Scientist: This site on a Knr4/Smi1-like domain-containing protein mixes acidic and aromatic side chains across loops and strands. How does a nanobody cover such a surface when burying a charge means stripping away its water?

The target sequence is: MKLAEFIAGIDVGAEQPTEAALTAFETSIGCRLPDDYRRFLLACAGGYHQGGADFNWPHGDWAGSVQEVLGLRTDECSLVQTRQTPQWPTVDELLWIMSDHGGNPICMTIDKAHFGEIWFMDHEMAEYEKPWTLAQAMSDQWGYVLPLAPTFSDFIAGLYEEAAAA

The starting nanobody is: QVQLQESGGGLVQAGGSLRLSCAASGNISNIYLIGWYRQAPGKERELVAGIRYGVHIRYADSVKGRFTISRDNAKNTVYLQMNSLKPEDTAVYYCAVIQRRSPRDSEYYYYWGQGTQVTVSS

Backbone model:
Amino acid sequence: MKLAEFIAGIDVGAEQPTEAALTAFETSIGCRLPDDYRRFLLACAGGYHQGGADFNWPHGDWAGSVQEVLGLRTDECSLVQTRQTPQWPTVDELLWIMSDHGGNPICMTIDKAHFGEIWFMDHEMAEYEKPWTLAQAMSDQWGYVLPLAPTFSDFIAGLYEEAAAA
Amino acid sequence: QVQLQESGGGLVQAGGSLRLSCAASGNISNIYLIGWYRQAPGKERELVAGIRYGVHIRYADSVKGRFTISRDNAKNTVYLQMNSLKPEDTAVYYCAVIQRRSPRDSEYYYYWGQGTQVTVSS
């Protein structure tokens, strides 16, 4: 899916992202975000995706769909608010950027080893597991997070609209 | 509809081995988990071994190193090889499928086999 098509499917409302809000967020997390994601955050305030944005997990036989896109805004689709008060147990290295229809986070990693990679977090496992680290979650033994794409742009490019069910 | 048919349970002495199998049929798509649960008398049903998202294998801590789950995708069959069995492994073993029917479905659907008894004598 092209980025413009992805953005066109989002019900963004009236809020406009600003460079000052982006810089303030980057300061709060202690790193500069990847340039492609920064451009997205300044172009799109986030919201609920209405147009269908499905993804396959590249190493298995499972598929998901983007429902919620977080952005530089002040309501439930807030990147900042979700970072400060996450609904599910998580680790600092996983930046929650979107959600699927089951409330599972779609995250960008901000650790040095995996910087900018896009990963799916299975929140159902978080409810049944001991406290965890990113390294444990990424291992086959835990299966807490699943790699989706090497970059934000690659993740968007791999999104597709299901063939019309009509 | 997912249908599950289990086999391979029985009575075995401690230190012995059993192999469970489960044939899955019906409309199998977008599987979150396929695997094995067990329930001992008076206890809650617990995950023993599962394959999540088609590739991620998980074992209960109590069975790691002794049990091996595997899958034959051509036959839609999952196996549990149980080695070094202990009396504590005595339970009814259930094959399970947990499925989200479409990428946009917010609900998981649970399907269970009828269960097979495994009894480990000392």

Colleague: We can compare each variant with the best design so far, the template. All the structures and binding changes here are computational predictions, not observations.

Scientist: Would the R104Y variant, in CDR3, bind more weakly than the template, or more strongly?

Colleague: More weakly, the predictions say, so arginine stays. Binder Arg104 forms a salt bridge with target Asp54 and rests against His101. With tyrosine, the model finds no reliable binding arrangement, plausibly because a neutral ring cannot replace that charge pair.

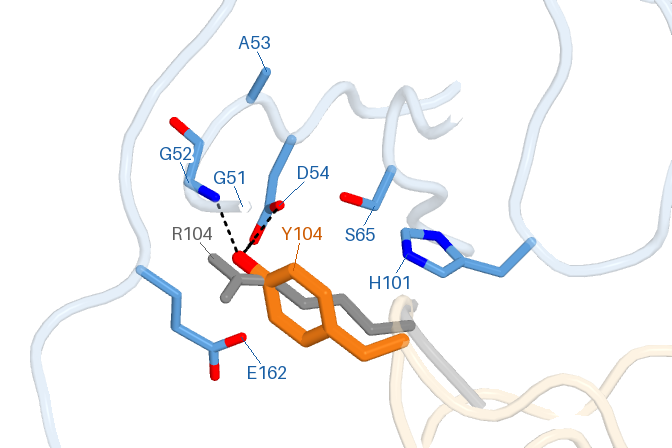
R104Y near target Asp54, Ser65 and His101, with the old side chain gray, the new one orange and target residues blue. Only one of the repeated predictions is pictured each time, with dashes for its possible hydrogen bonds; the text goes by what most predictions agree on, which may be fewer bonds.

Scientist: Is binding impaired by R100G, also in CDR3?

Colleague: Yes, predicted binding suffers, and the template stands. Binder Arg100 pairs with target Asp100, whereas the glycine variant cannot be placed with confidence. Losing the charge and loosening the loop could both contribute.

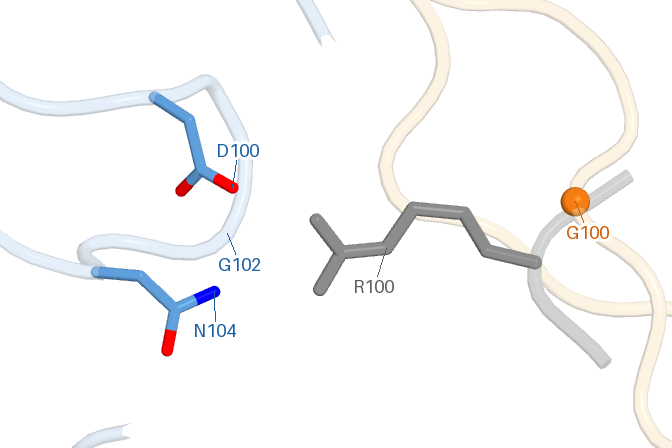
R100G beside target Asp100, Gly102 and Asn104.

Scientist: How does S29K, in CDR1, alter recognition of the target?

Colleague: Predicted recognition improves, making this the template. Neither serine nor lysine holds a lasting target contact, and binder Tyr32 and Arg52 lose interactions with target Asp122, so the contacts don't explain the gain. General attraction to an acidic target is one possibility.

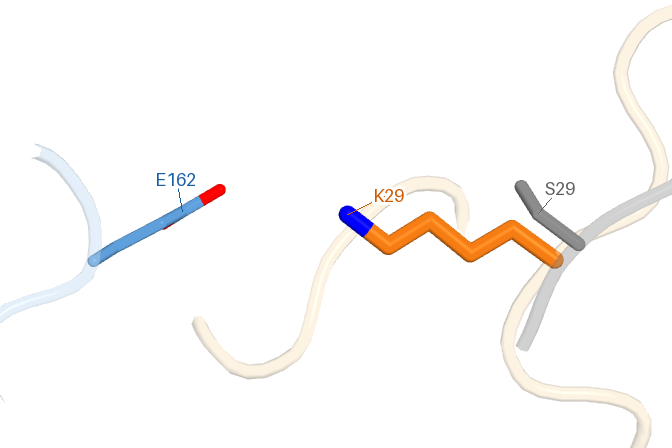
S29K with target Glu162.

Scientist: Would Y32K, in the same loop, weaken binding or strengthen it?

Colleague: Probably neither; predicted binding is roughly equal, so the template keeps Tyr32. That ring lies against target Met125, while lysine forms salt bridges with target Asp122 and Glu124. Binder Arg58 and Pro103 also gain polar contacts. The cost of dehydrating the charges may offset these additions.

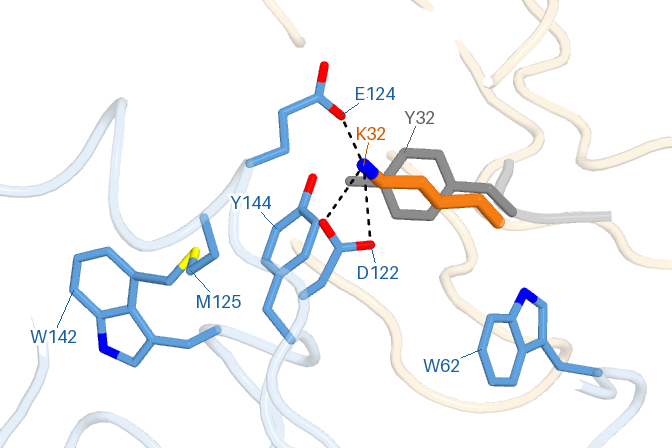
Y32K among target Asp122, Glu124 and Met125.

Scientist: Is binding impaired by I28H, in CDR1?

Colleague: Yes, in the model, so this variant is set aside. Neither side chain touches the target consistently. Binder Arg52 regains its bridge to target Asp122, and binder His56 meets target Leu146, which leaves the decline unexplained.

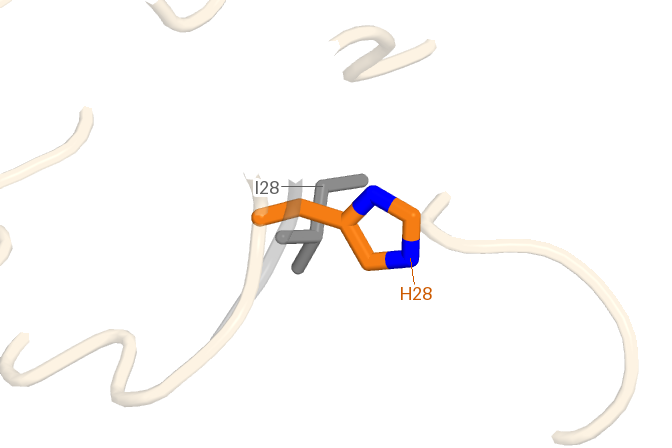
I28H, with no target residue near enough to draw.

Scientist: How do L33F in CDR1 and R58K in CDR2 together alter recognition?

Colleague: Predicted recognition worsens, and neither is kept. Binder Phe33 reaches target Trp142, where leucine has no stable contact. Binder Lys58 preserves arginine's bridge to target Glu127 and also meets Trp142, while binder Arg52 pairs with target Asp122. These added contacts don't account for the loss, and neither replacement can be blamed alone.

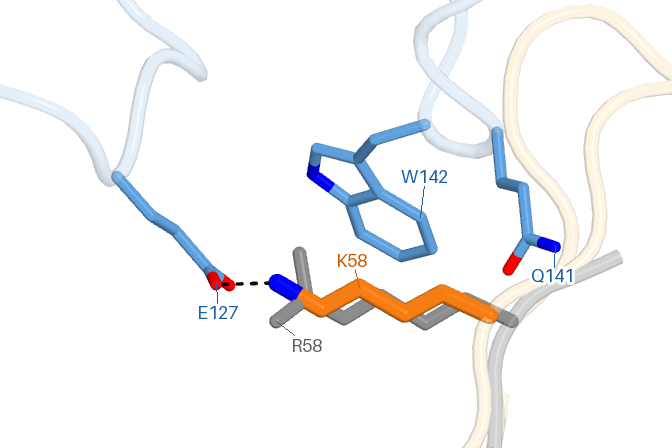
R58K near target Glu127, Gln141 and Trp142.

Scientist: Would the I57T variant, in CDR2, bind more weakly or more strongly?

Colleague: About equally, by prediction, so isoleucine stays. Binder Ile57 only grazes target Gln141, and threonine has no persistent contact, although binder Tyr53 gains a backbone hydrogen bond with target Asp61. There seems to be little side-chain packing to lose here.

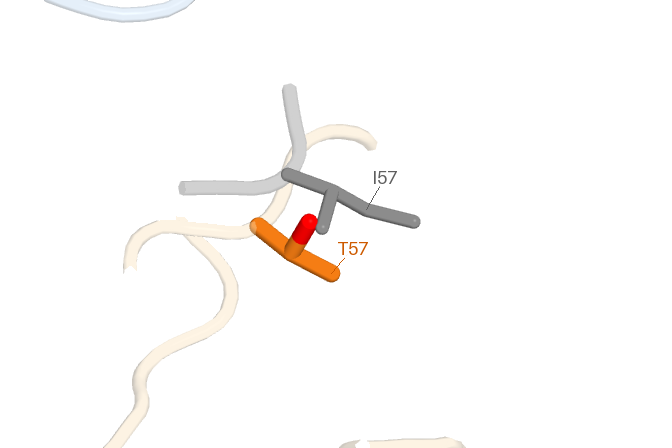
I57T, with no target residue within drawing range.

Scientist: Is binding impaired by combining I28H with R58K?

Colleague: Yes, computed binding falls, and the template is unchanged. Binder position 28 still makes no steady contact. Binder Lys58 leans on target Trp142 but lacks arginine's bridge to Glu127, while binder His56 gains contact with target Leu146. The missing bridge may matter, but I28H alone is also unfavorable.

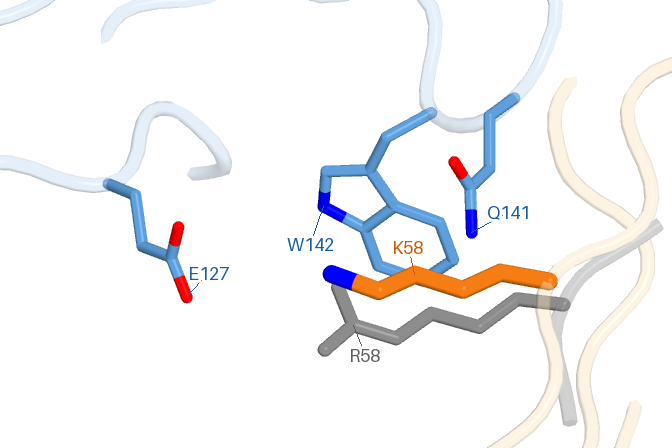
R58K alongside target Glu127, Gln141 and Trp142.

Scientist: How does R58N alone alter recognition?

Colleague: It worsens in the model, so arginine remains. Asparagine touches target Trp142 without bridging to Glu127, and binder Tyr32 loses contact with target Met125. Arginine's reach and charged head may suit this spot, though the bridge is no guarantee: the L33F and R58K variant retains it and still fares worse.

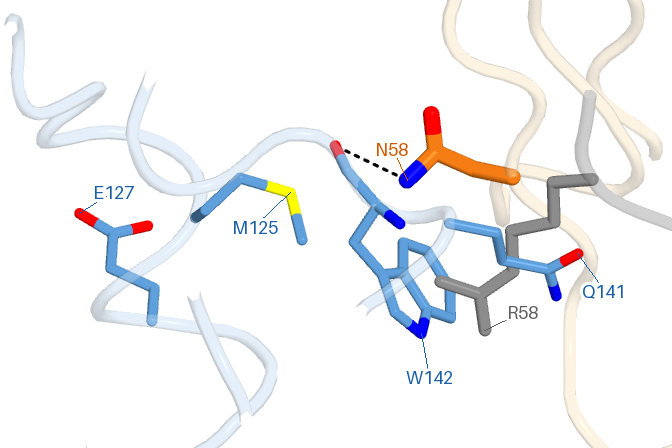
R58N near target Met125, Glu127 and Trp142.

Scientist: Would I28H together with Y32K bind more weakly than the template, or more strongly?

Colleague: More strongly, by prediction, so both join S29K in the template. Binder Lys32 again trades tyrosine's contact with target Met125 for bridges to Asp122 and Glu124. Binder His28, unlike isoleucine, brushes target Asp61, whose backbone now hydrogen-bonds to those of binder Asn30 and Ile31. Asn30 lets go of target Ala63. Target Trp57 gains a hydrogen bond with the backbone of binder Tyr53 but loses packing from binder Val55 and His56. Since neither replacement helps alone, the pair may work by reseating CDR1.

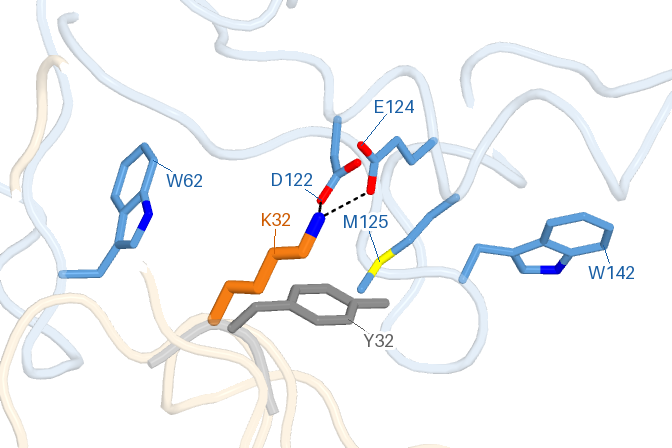
Y32K with target Trp62, Asp122, Glu124 and Met125.

Scientist: Is binding impaired by Y53F, in CDR2?

Colleague: Yes, predicted binding drops sharply, and tyrosine stays. Phenylalanine still nestles against target Trp57, Trp62, Asp122 and Leu146, but loses the hydrogen bonds to Asp122 and Trp57 and the contact with Phe120. Other contacts shift too, with binder Ile31 releasing target Asp61. Only a hydroxyl is removed, which suggests that it satisfies the Asp122 carboxylate and positions the ring.

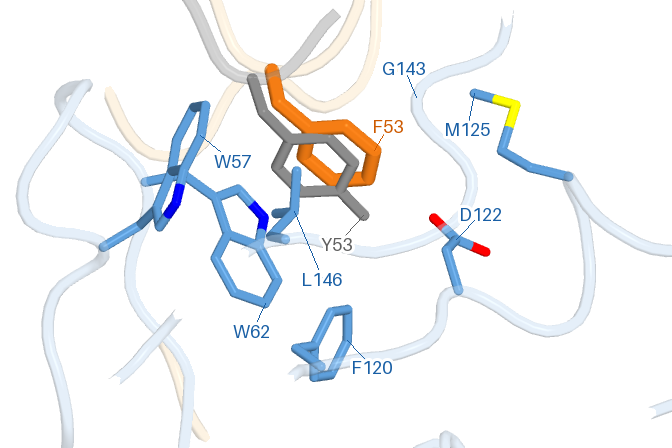
Y53F among target Trp57, Trp62, Phe120, Asp122 and Leu146.

Scientist: How does R104M, in CDR3, alter recognition?

Colleague: Modelled recognition becomes far worse, so the template keeps Arg104. Methionine preserves contact with target His101 but cannot form the bridge to Asp54, and binder Ile31 and Tyr53 lose backbone hydrogen bonds. Together with R104Y, this suggests that bulk cannot substitute for positive charge here.

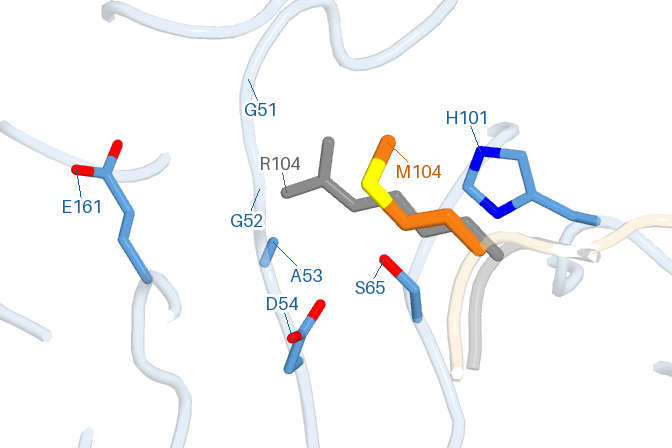
R104M near target Asp54, Ser65 and His101.

Scientist: Would H56Q, in CDR2, weaken binding or strengthen it?

Colleague: Probably neither; the prediction is about level, and histidine stays. Binder His56 lies against target Gly143, while glutamine hydrogen-bonds to that backbone and touches target Trp142. Binder Arg58 also gains contact with Trp142, but binder Arg52 loses its hydrogen bond there, so the exchanges may cancel.

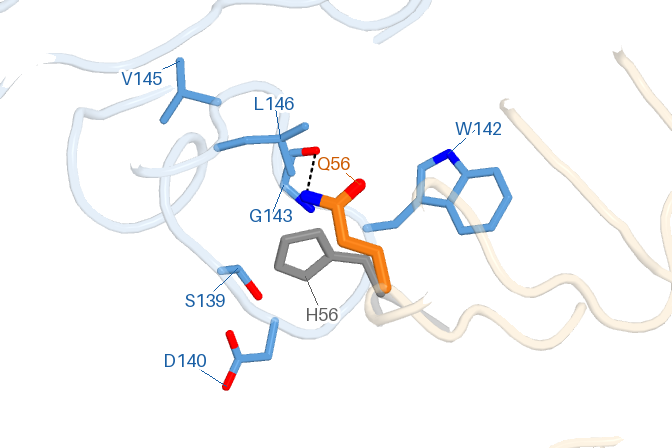
H56Q beside target Trp142, Gly143 and Leu146.

Scientist: Is binding impaired by G54I, in the same loop?

Colleague: Yes, it is expected to weaken, so glycine is retained. Binder Gly54 skims target His59 and Gly60, whereas isoleucine presses against Gly60. Some contacts form elsewhere, but binder Ile31, Arg52 and Tyr53 lose hydrogen bonds. A branched side chain may distort a turn that glycine accommodates easily.

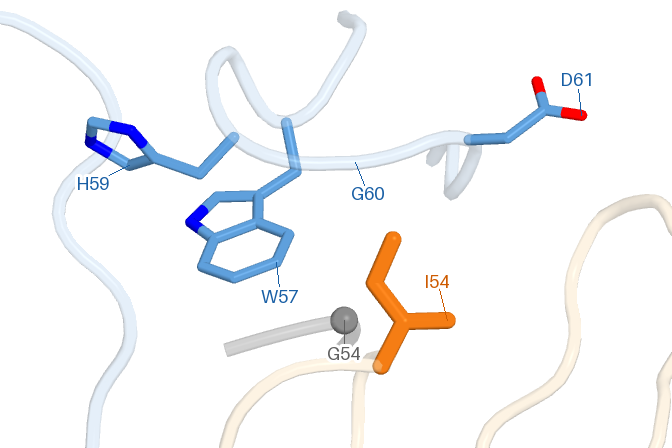
G54I near target Trp57, His59, Gly60 and Asp61.

Scientist: How does I98L, in CDR3, alter recognition?

Colleague: Predicted recognition improves, and leucine enters the template. Neither isomer holds a target contact, yet binder Leu33, Arg52 and framework Leu47 now gather against target Trp142. Some contacts disappear, including a bridge from binder Arg58 to target Glu129. The effect is presumably indirect, through repacking within the nanobody.

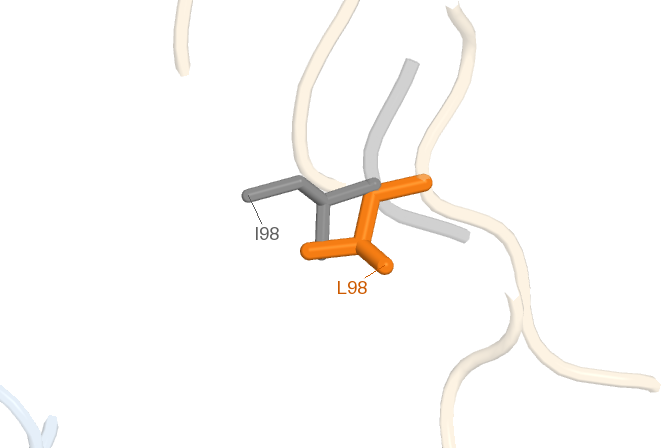
I98L, with no target residue close enough to show.

Scientist: Which design comes out best overall?

Colleague: The one carrying I28H, S29K, Y32K and I98L. It is predicted to bind far better than the start, with a confidently modelled interface.

Its sequence is: QVQLQESGGGLVQAGGSLRLSCAASGNHKNIKLIGWYRQAPGKERELVAGIRYGVHIRYADSVKGRFTISRDNAKNTVYLQMNSLKPEDTAVYYCAVLQRRSPRDSEYYYYWGQGTQVTVSS

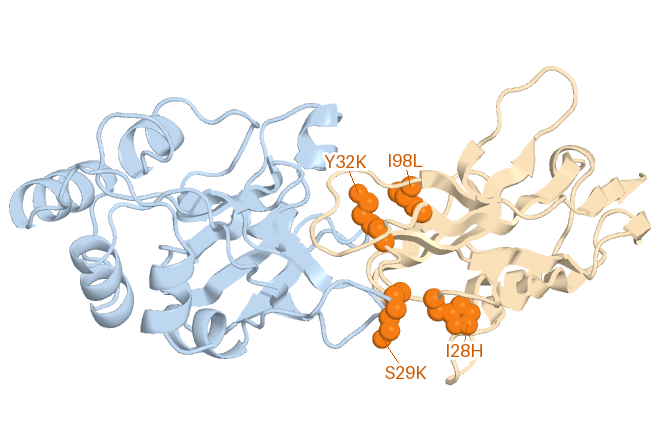
The final complex, with the target pale blue, the binder pale orange and side chains that differ from the start as orange spheres.

Scientist: So what does this target want from a binder?

Colleague: The predictions favor positive side chains facing its acids: binder Arg104 at target Asp54, and binder Arg52 and Lys32 at target Asp122 and Glu124, with Lys32 helping only alongside His28. They favor tyrosine at binder position 53, its ring against target Trp57 and Trp62 and its hydroxyl on Asp122. In the binder, they also favor keeping Arg58 and Arg100, and adding Lys29 and Leu98, which seem to act indirectly.

They argue against neutral replacements for those tested arginines, removing the Tyr53 hydroxyl, or crowding binder position 54. Packing around target Trp142 accompanies the best design, but extra contacts there do not by themselves mean better predicted binding.